# Nanobody interface edits against a cysteinyl-tRNA ligase anticodon binding domain-containing protein

The target is a cysteinyl-tRNA ligase anticodon binding domain-containing protein from Pseudomonadota, or possibly one domain of it.

Target sequence: MGLLTVNPDEYLQEVSQGLAVAEIDQLITARNAARTQKNWAEADRIRDVLQAQGVVLEDSATGTSWRRG

Starting nanobody, numbered sequentially: QVQLVESGGGSVQAGGSLRLSCAASGYTIDDLIVAWFRQAPGKGDERVAVIFPGIGVTNYADSVKGRFTISQDNAKNTVYLQMNSLKPEDTALYYCASRDLLAAIGGYENWGQGTQVTVSS

Computed backbone of the complex, before any changes:
């Protein structure tokens, strides 16, 4: 047995109450797609969403990485 | 204050399909993160699907991947959960929940009343 207790916070792998890693990765993928299409407003909105959820993006010449901030 | 109203639950035989609806008011769904949770008797809550309607990002629990699809209809300010290939273990009370897309880190703040899904063998 195990009472499978799934609440939004426990779904995340980390102690953070923010987004799951898979959701962060998908949001970054959506942001990359927006940047490729030169939809800068959408790319900025996705960055703002990530930042509100405690995720800081690090853009570089080789790509985008992230960390909890 | 966001208000969420679920509908579409019911009884179905294994292998069948149902579509749940989560109608939102108070906020446009583009400003929300919306998720479906379920609770079976004797089990804890499980988030089965999530959508970021303003962005279009979705994610699913492993237990439902390939069978459930979360989607949106902005004209009706509604999020849907299409449930295909239903199994008896999908029997549960299903709840939609939301949180503000740009609010600081936290849990889901608004919850519907739940709608029962019963899948018989």
């Amino acid at each position: 047995m195990g009472l499978l207790t799934v609440n939004p916070d426990e779904y995340l792998q980390e102690v953070s109450q923010g987004l799951a890693v898979a959701e962060i990765d998908q949001l970054i993928t959506a942001r990359n797609a927006a940047r490729t299409q030169k939809n800068w407003a959408e790319a900025d909105r996705i960055r703002d969403v990530l930042q509100a959820q405690g995720v800081v993006l690090e853009d570089s010449a080789t790509g985008t990485s992230w960390r909890r901030g | 204050q966001v208000q969420l109203v679920e509908s579409g639950g019911g009884s179905v035989q294994a292998g069948g399909s149902l579509r749940l609806s989560c109608a939102a008011s108070g906020y446009t769904i583009d400003d929300l993160i919306v998720a479906w949770f379920r609770q079976a008797p004797g089990k804890g809550d499980e988030r089965v699907a999530v959508i970021f309607p303003g962005i279009g990002v979705t994610n699913y629990a492993d237990s439902v991947k390939g069978r459930f699809t979360i989607s949106q209809d902005n004209a009706k300010n509604t999020v849907y959960l299409q449930m295909n290939s239903l199994k008896p273990e999908d029997t549960a009370l299903y709840y939609c929940a939301s949180r503000d897309l740009l609010a600081a880190i936290g849990g889901y703040e608004n919850w519907g009343q739940g709608t029962q899904v019963t899948v018989s063998s």

All structures here are computed, and every effect on binding is a prediction drawn from them rather than a measurement.

## CDR2 and CDR3 along the target helices

Round 1 gives the binder glutamine in place of Gly54 and tyrosine in place of Val57, both in CDR2. The mutant is predicted to bind far less avidly than the parent, meaning the best design so far. In the parent, the Gly54 backbone hydrogen-bonds to target Arg45, and Val57 rests against target Gln26 and Leu27. The mutant cannot be placed reliably, perhaps because larger side chains crowd this surface.

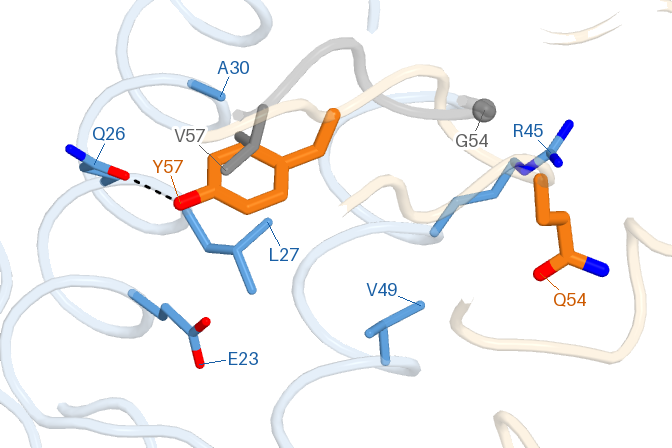
Binder Gln54 and Tyr57 near target Glu23, Gln26, Leu27 and Arg45, with old side chains gray, new ones orange and target residues blue. The close-ups each come from a single predicted structure, whose polar contacts are dashed; the discussion ignores those that don't recur across predictions.

Round 2 puts lysine in place of Arg99 and proline in place of Gly106, in CDR3. There is reason to expect stronger binding, and this design becomes the parent. Lys99 keeps the hydrogen bond to target Gln53, while position 106 grazes target Ser16 instead of Gln17. The binder shifts, and its Ile105 loses a backbone hydrogen bond to target Ala52 and packing against target Gln53 and Gly54. The contacts do not explain the gain, though proline may stiffen the loop.

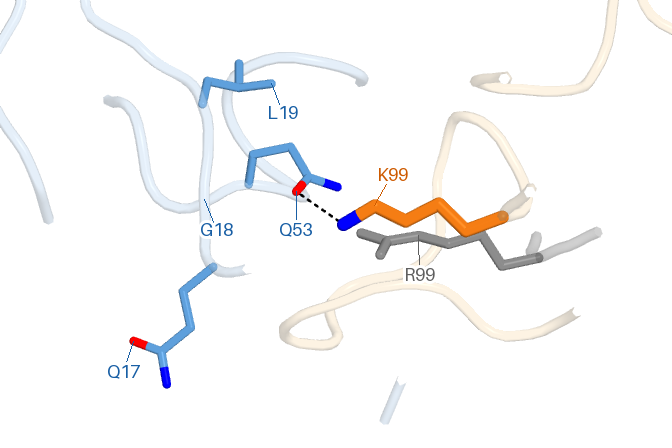
Lysine in place of binder Arg99, with target Gln17, Gly18, Leu19 and Gln53.

Round 3 puts phenylalanine in place of Leu102 and arginine in place of Gly107, in CDR3. The predicted verdict is about neutral, so the parent stays. Phe102 adds target Arg45 to leucine's contacts with Asp48 and Val49, while position 107 remains peripheral. The binder shifts and gains contacts elsewhere, but its Asn59 loses a hydrogen bond to target Glu23, so the changes may cancel.

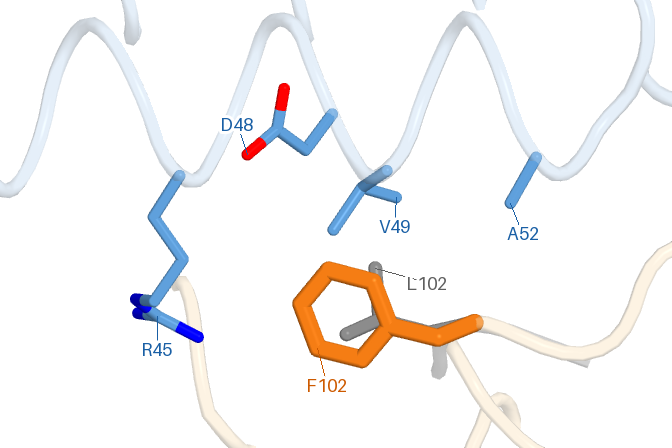
Phenylalanine in place of binder Leu102, with target Arg45, Asp48, Val49 and Ala52.

Round 4 puts valine in place of Ile55 in CDR2 and leucine in place of Ile105 in CDR3. In short, worse binding is expected, and both are dropped. Ile55 reaches target Leu27 and Ile46, whereas the shorter valine reaches only Leu27, plausibly leaving this hydrophobic patch underfilled. Position 105 also loses its faint contact with target Gln53.

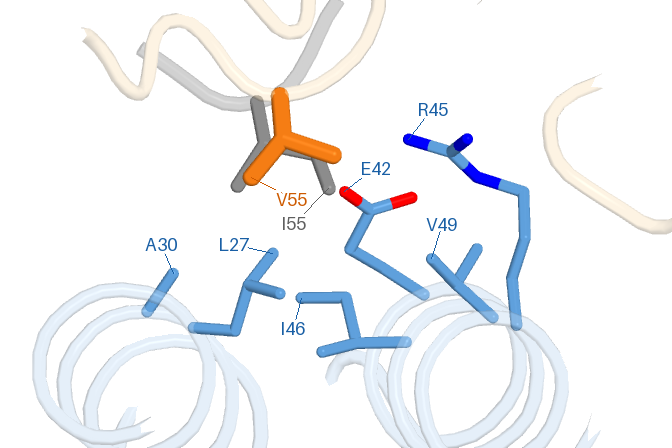
Valine in place of binder Ile55, with target Leu27, Ile46 and Val49.

Round 5 puts phenylalanine in place of Val57 and tyrosine in place of Thr58, in CDR2. This mutant is expected to bind far less avidly than the parent, which is retained. Phe57 adds target Glu23 to valine's contacts, but position 58 loses its backbone hydrogen bond to target Gln26. The binder moves, and its Phe52 and Ile55 both leave target Leu27, suggesting that the added bulk unseats CDR2.

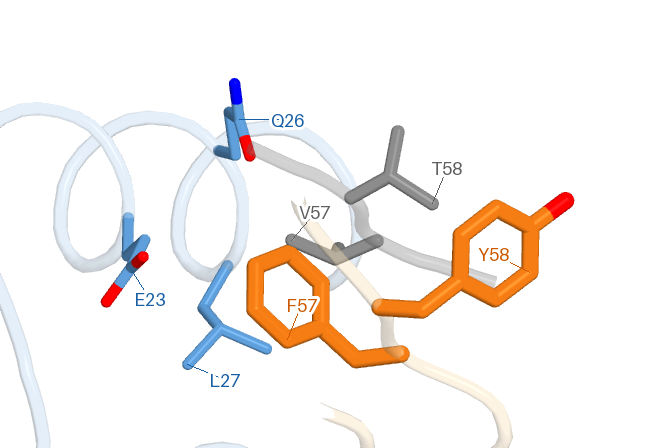
Binder Phe57 and Tyr58, with target Glu23, Gln26 and Leu27.

## CDR3 near target Ala52 and Gln53, with CDR2 alongside

Round 6 puts serine in place of Ala103 and arginine in place of Ala104. Stronger binding can be expected, and both edits are carried forward. As before, the backbone at 103 hydrogen-bonds to target Gln53 and position 104 lies against target Ala52, so the contacts leave the improvement unexplained.

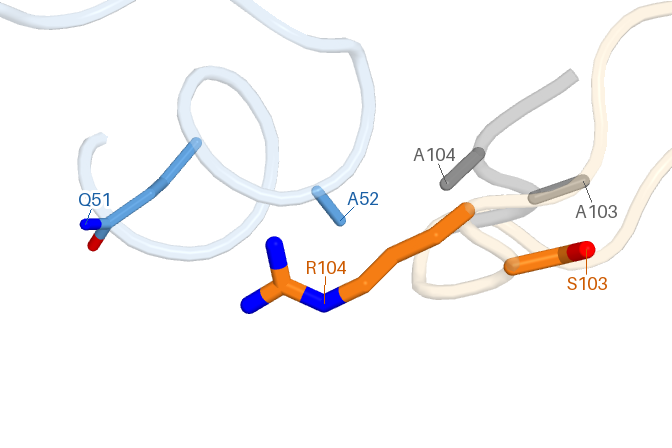
Binder Ser103 and Arg104, with target Gln51 and Ala52.

Round 7 puts asparagine in place of Lys99 and histidine in place of Asp100. The computed verdict is unfavorable, and the parent stands. Target Gln53 loses its hydrogen bonds to binder Lys99 and the Leu101 backbone, as well as a light touch from position 100. Asparagine may be too short to span the distance that lysine and arginine cover.

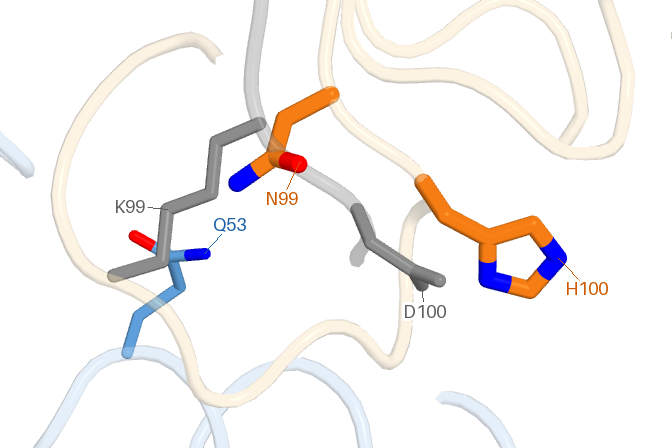
Binder Asn99 and His100, with target Gln53.

Round 8 puts valine in place of Thr58 and glycine in place of Lys99. Briefly, much worse binding is predicted, and neither is kept. The two positions lose their hydrogen bonds to target Gln26 and Gln53, respectively. Binder Asn59 also loses its bond to target Glu23, and Arg104 leaves target Ala52. A new backbone bond from binder Asp100 to target Gln53 apparently cannot compensate.

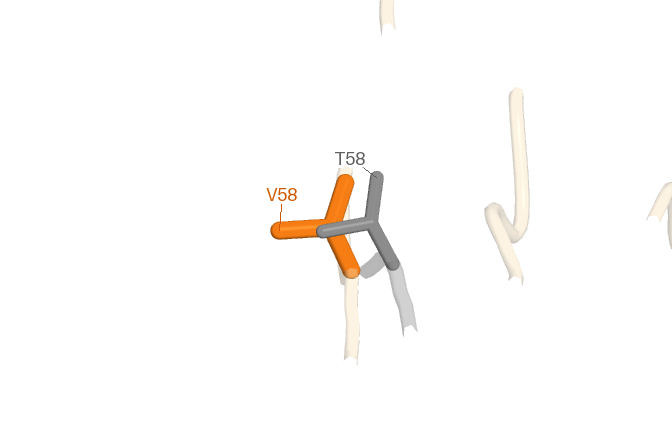
Valine in place of binder Thr58, with no target residue near enough to draw.

Round 9 puts asparagine in place of both Val57 and Ser103. The mutant is predicted to bind far less avidly and is discarded. In the parent, Val57 lies against target Gln26 and Leu27, and the Ser103 backbone bonds to target Gln53. No dependable arrangement emerges for the mutant; a polar amide may be a poor partner for leucine.

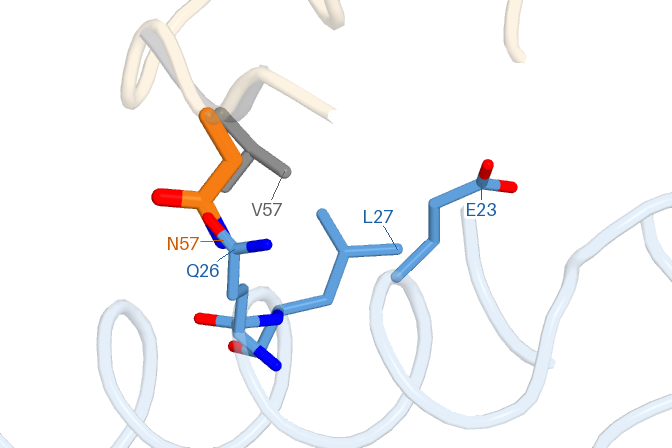
Asparagine in place of binder Val57, laid onto the parent's pose, with target Glu23, Gln26 and Leu27.

Round 10 puts valine in place of Ile55 and leucine in place of Arg104. There is reason to expect much weaker binding, so the parent remains. Its Ile55 meets target Leu27, Ile46 and Val49, and its Arg104 meets target Ala52, but the mutant's contacts are uncertain. Valine at 55 again accompanies a loss, though it is never tested alone.

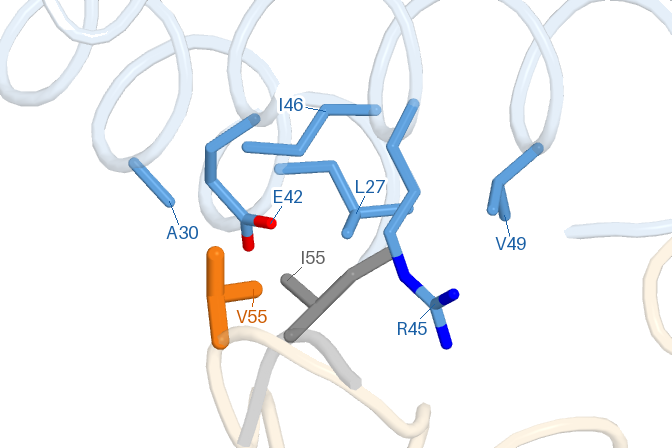
Valine in place of binder Ile55, near target Leu27, Arg45, Ile46 and Val49.

## Around target Glu23, Val49 and the polar rim

Round 11 puts asparagine in place of Asp30 in CDR1 and arginine in place of Phe52 in CDR2. The predicted verdict is strongly unfavorable, and both are dropped. Asp30 only brushes target Arg45, whereas Phe52 covers target Leu19, Glu23 and Leu27. The mutant has no trustworthy placement, possibly because a charge beside two leucines is costly.

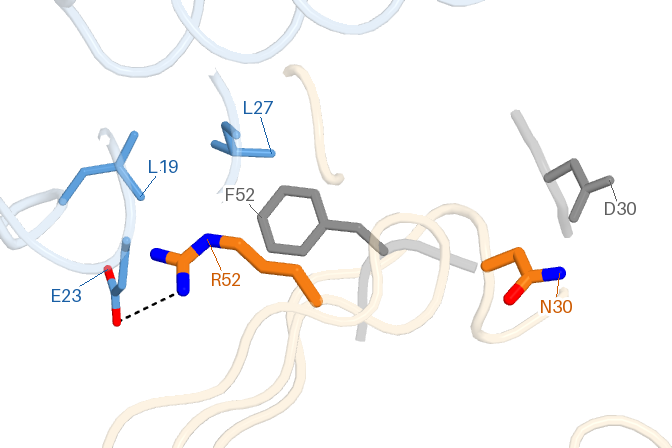
Binder Arg52 and Asn30, with target Leu19, Glu23 and Leu27.

Round 12 puts valine in place of Phe52 and glutamine in place of Leu101 in CDR3. In short, little change in binding is expected, and the parent stays. Val52 retains only target Leu19, while Gln101 preserves the packing against target Val49 and the backbone bond to Gln53. Binder Gly54 and Ser103 lose their backbone bonds, perhaps offset by new contacts with target Gly18 and Leu19.

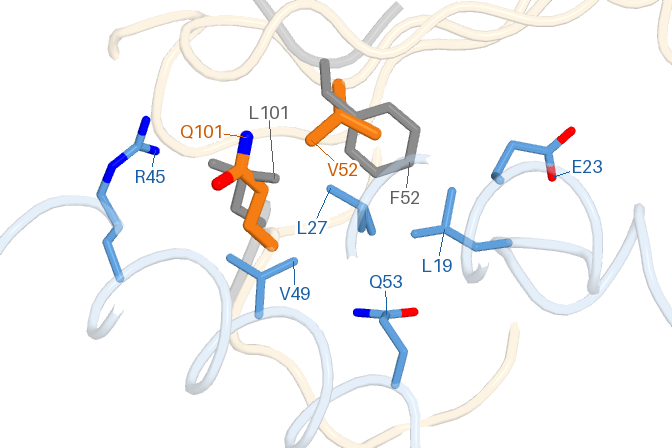
Binder Gln101 and Val52, with target Leu19, Leu27, Val49 and Gln53.

Round 13 puts asparagine in place of Thr58 and valine in place of Ser103. The mutant is predicted to bind much as the parent does and is not adopted. Asn58 maintains the backbone bond to target Gln26. Val103 merely skims target Ala52 and Gln53, suggesting that this position's backbone bond is dispensable.

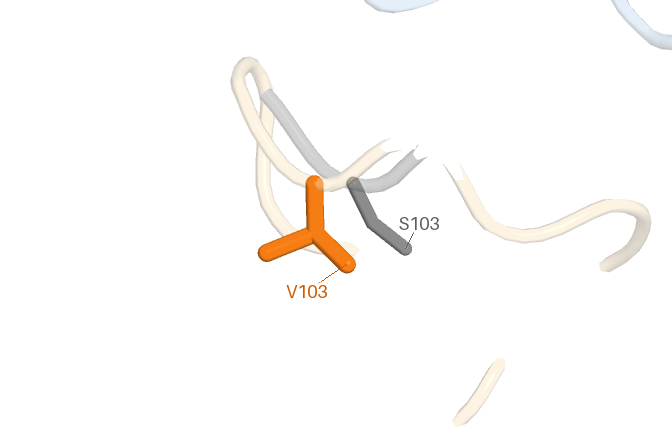
Valine in place of binder Ser103, with no target residue near enough to draw.

Round 14 puts tyrosine in place of Phe52 and glutamate in place of Arg104. Weaker binding is to be expected, so the parent is retained. Both positions keep their packing, and Tyr52 adds a hydrogen bond to target Glu23. However, binder Lys99 and Leu101 lose their bonds to target Gln53, which may outweigh that addition.

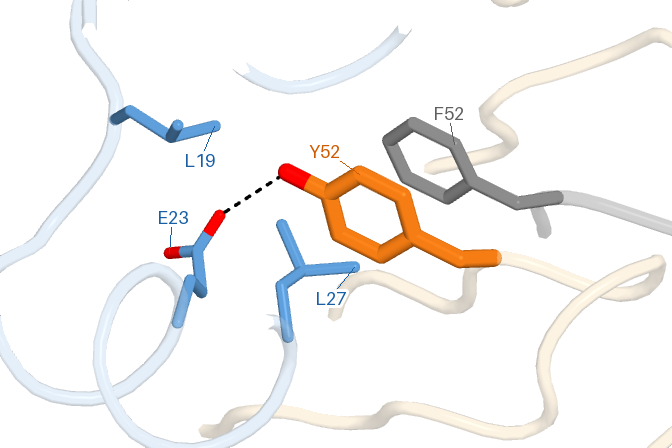
Tyrosine in place of binder Phe52, with target Leu19, Glu23 and Leu27.

Round 15 puts serine in place of Thr58 and histidine in place of Arg104. The computed verdict is roughly neutral, and the parent stays. Ser58 keeps the backbone bond to target Gln26, and His104 still rests on target Ala52, so neither contact seems to require the parent's side chain.

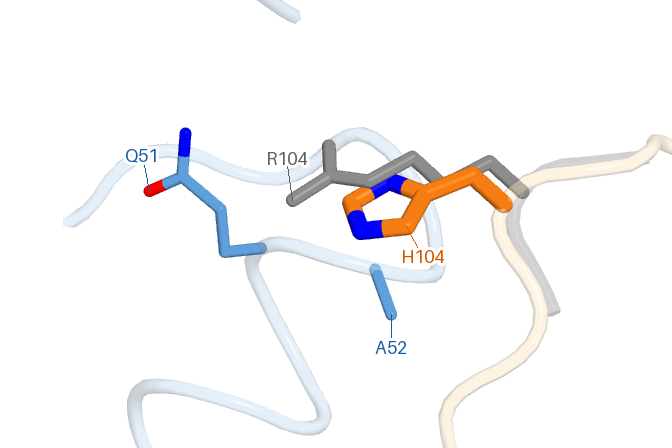
Histidine in place of binder Arg104, with target Gln51 and Ala52.

Round 16 puts arginine in place of Asn59 in CDR2 and valine in place of Ser103. In brief, far worse binding is predicted, and neither is kept. Arg59 touches target Ala22 and Glu23 but, despite its charge, forms no salt bridge to replace asparagine's hydrogen bond. The binder shifts, pulling its Val50 and Phe52 off target Glu23. Since Val103 is tolerated in round 13, the long arginine is the likelier cause.

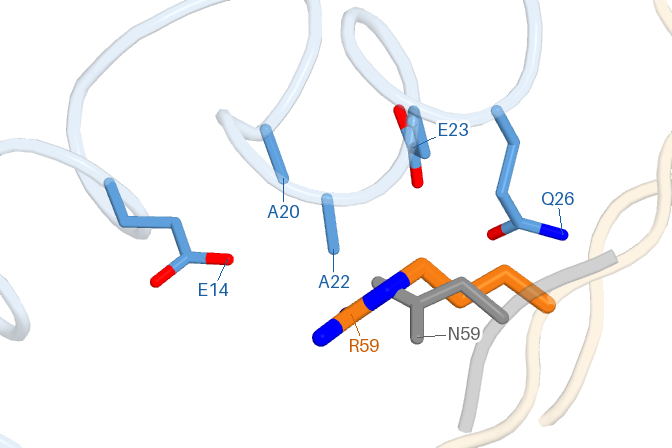
Arginine in place of binder Asn59, with target Ala22, Glu23 and Gln26.

Round 17 puts lysine in place of Asp31 in CDR1 and glutamate in place of Leu101. The mutant is predicted to bind more avidly and becomes the parent. Glu101 keeps leucine's contacts with target Val49 and Gln53 and adds a salt bridge to target Arg45; binder Phe52 also reaches target Val49. Position 31 has no lasting contact before or after, so the salt bridge is the more plausible explanation, although the edits are not separated.

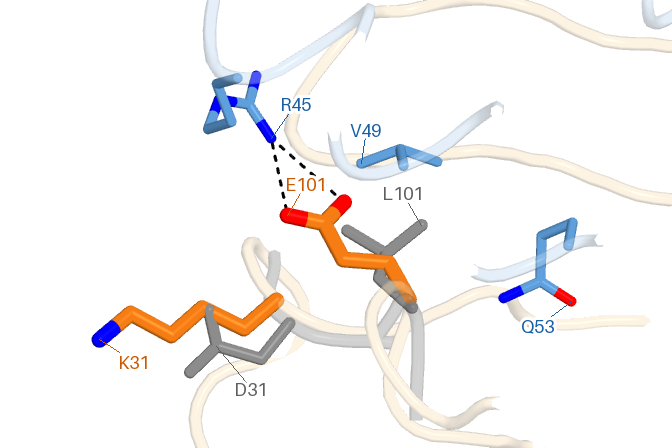
Binder Glu101 and Lys31, with target Arg45, Val49 and Gln53.

## The whole interface

The best design comes from round 17 and is predicted to bind far better than the starting nanobody. It carries Lys31, Lys99, Glu101, Ser103, Arg104 and Pro106, and its interface is modelled with confidence.

Final sequence: QVQLVESGGGSVQAGGSLRLSCAASGYTIDKLIVAWFRQAPGKGDERVAVIFPGIGVTNYADSVKGRFTISQDNAKNTVYLQMNSLKPEDTALYYCASKDELSRIPGYENWGQGTQVTVSS

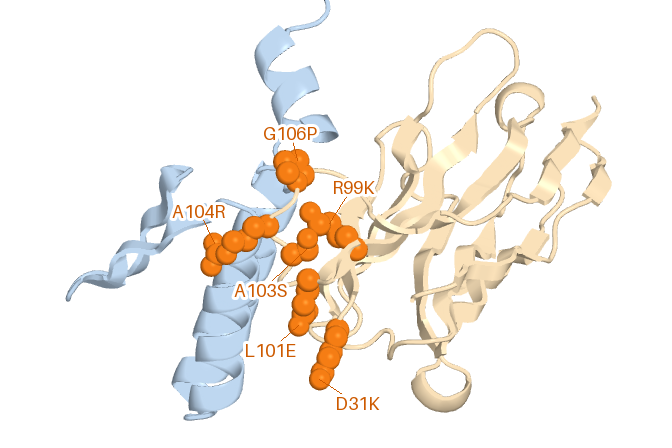
The final complex, with the target pale blue, the binder pale orange and side chains that differ from the start as orange spheres.

The predictions favor a closely fitted hydrophobic CDR2 over target Leu19, Leu27, Ile46 and Val49, with isoleucine at binder position 55, valine at 57 and a nonpolar residue at 52. Around this patch, they favor framework Arg47 and CDR2 Asn59 facing target Glu23, and a small polar residue at 58 whose backbone bonds to target Gln26. In CDR3, they favor a long hydrogen-bond donor at 99 for target Gln53 and glutamate at 101 for target Arg45, while positions 102 to 104 accept some variety.

Although the evidence comes from paired edits, the predictions argue against enlarging binder position 54, shortening 55 or 99, placing aromatic or polar residues at 57, and introducing arginine at 52 or 59.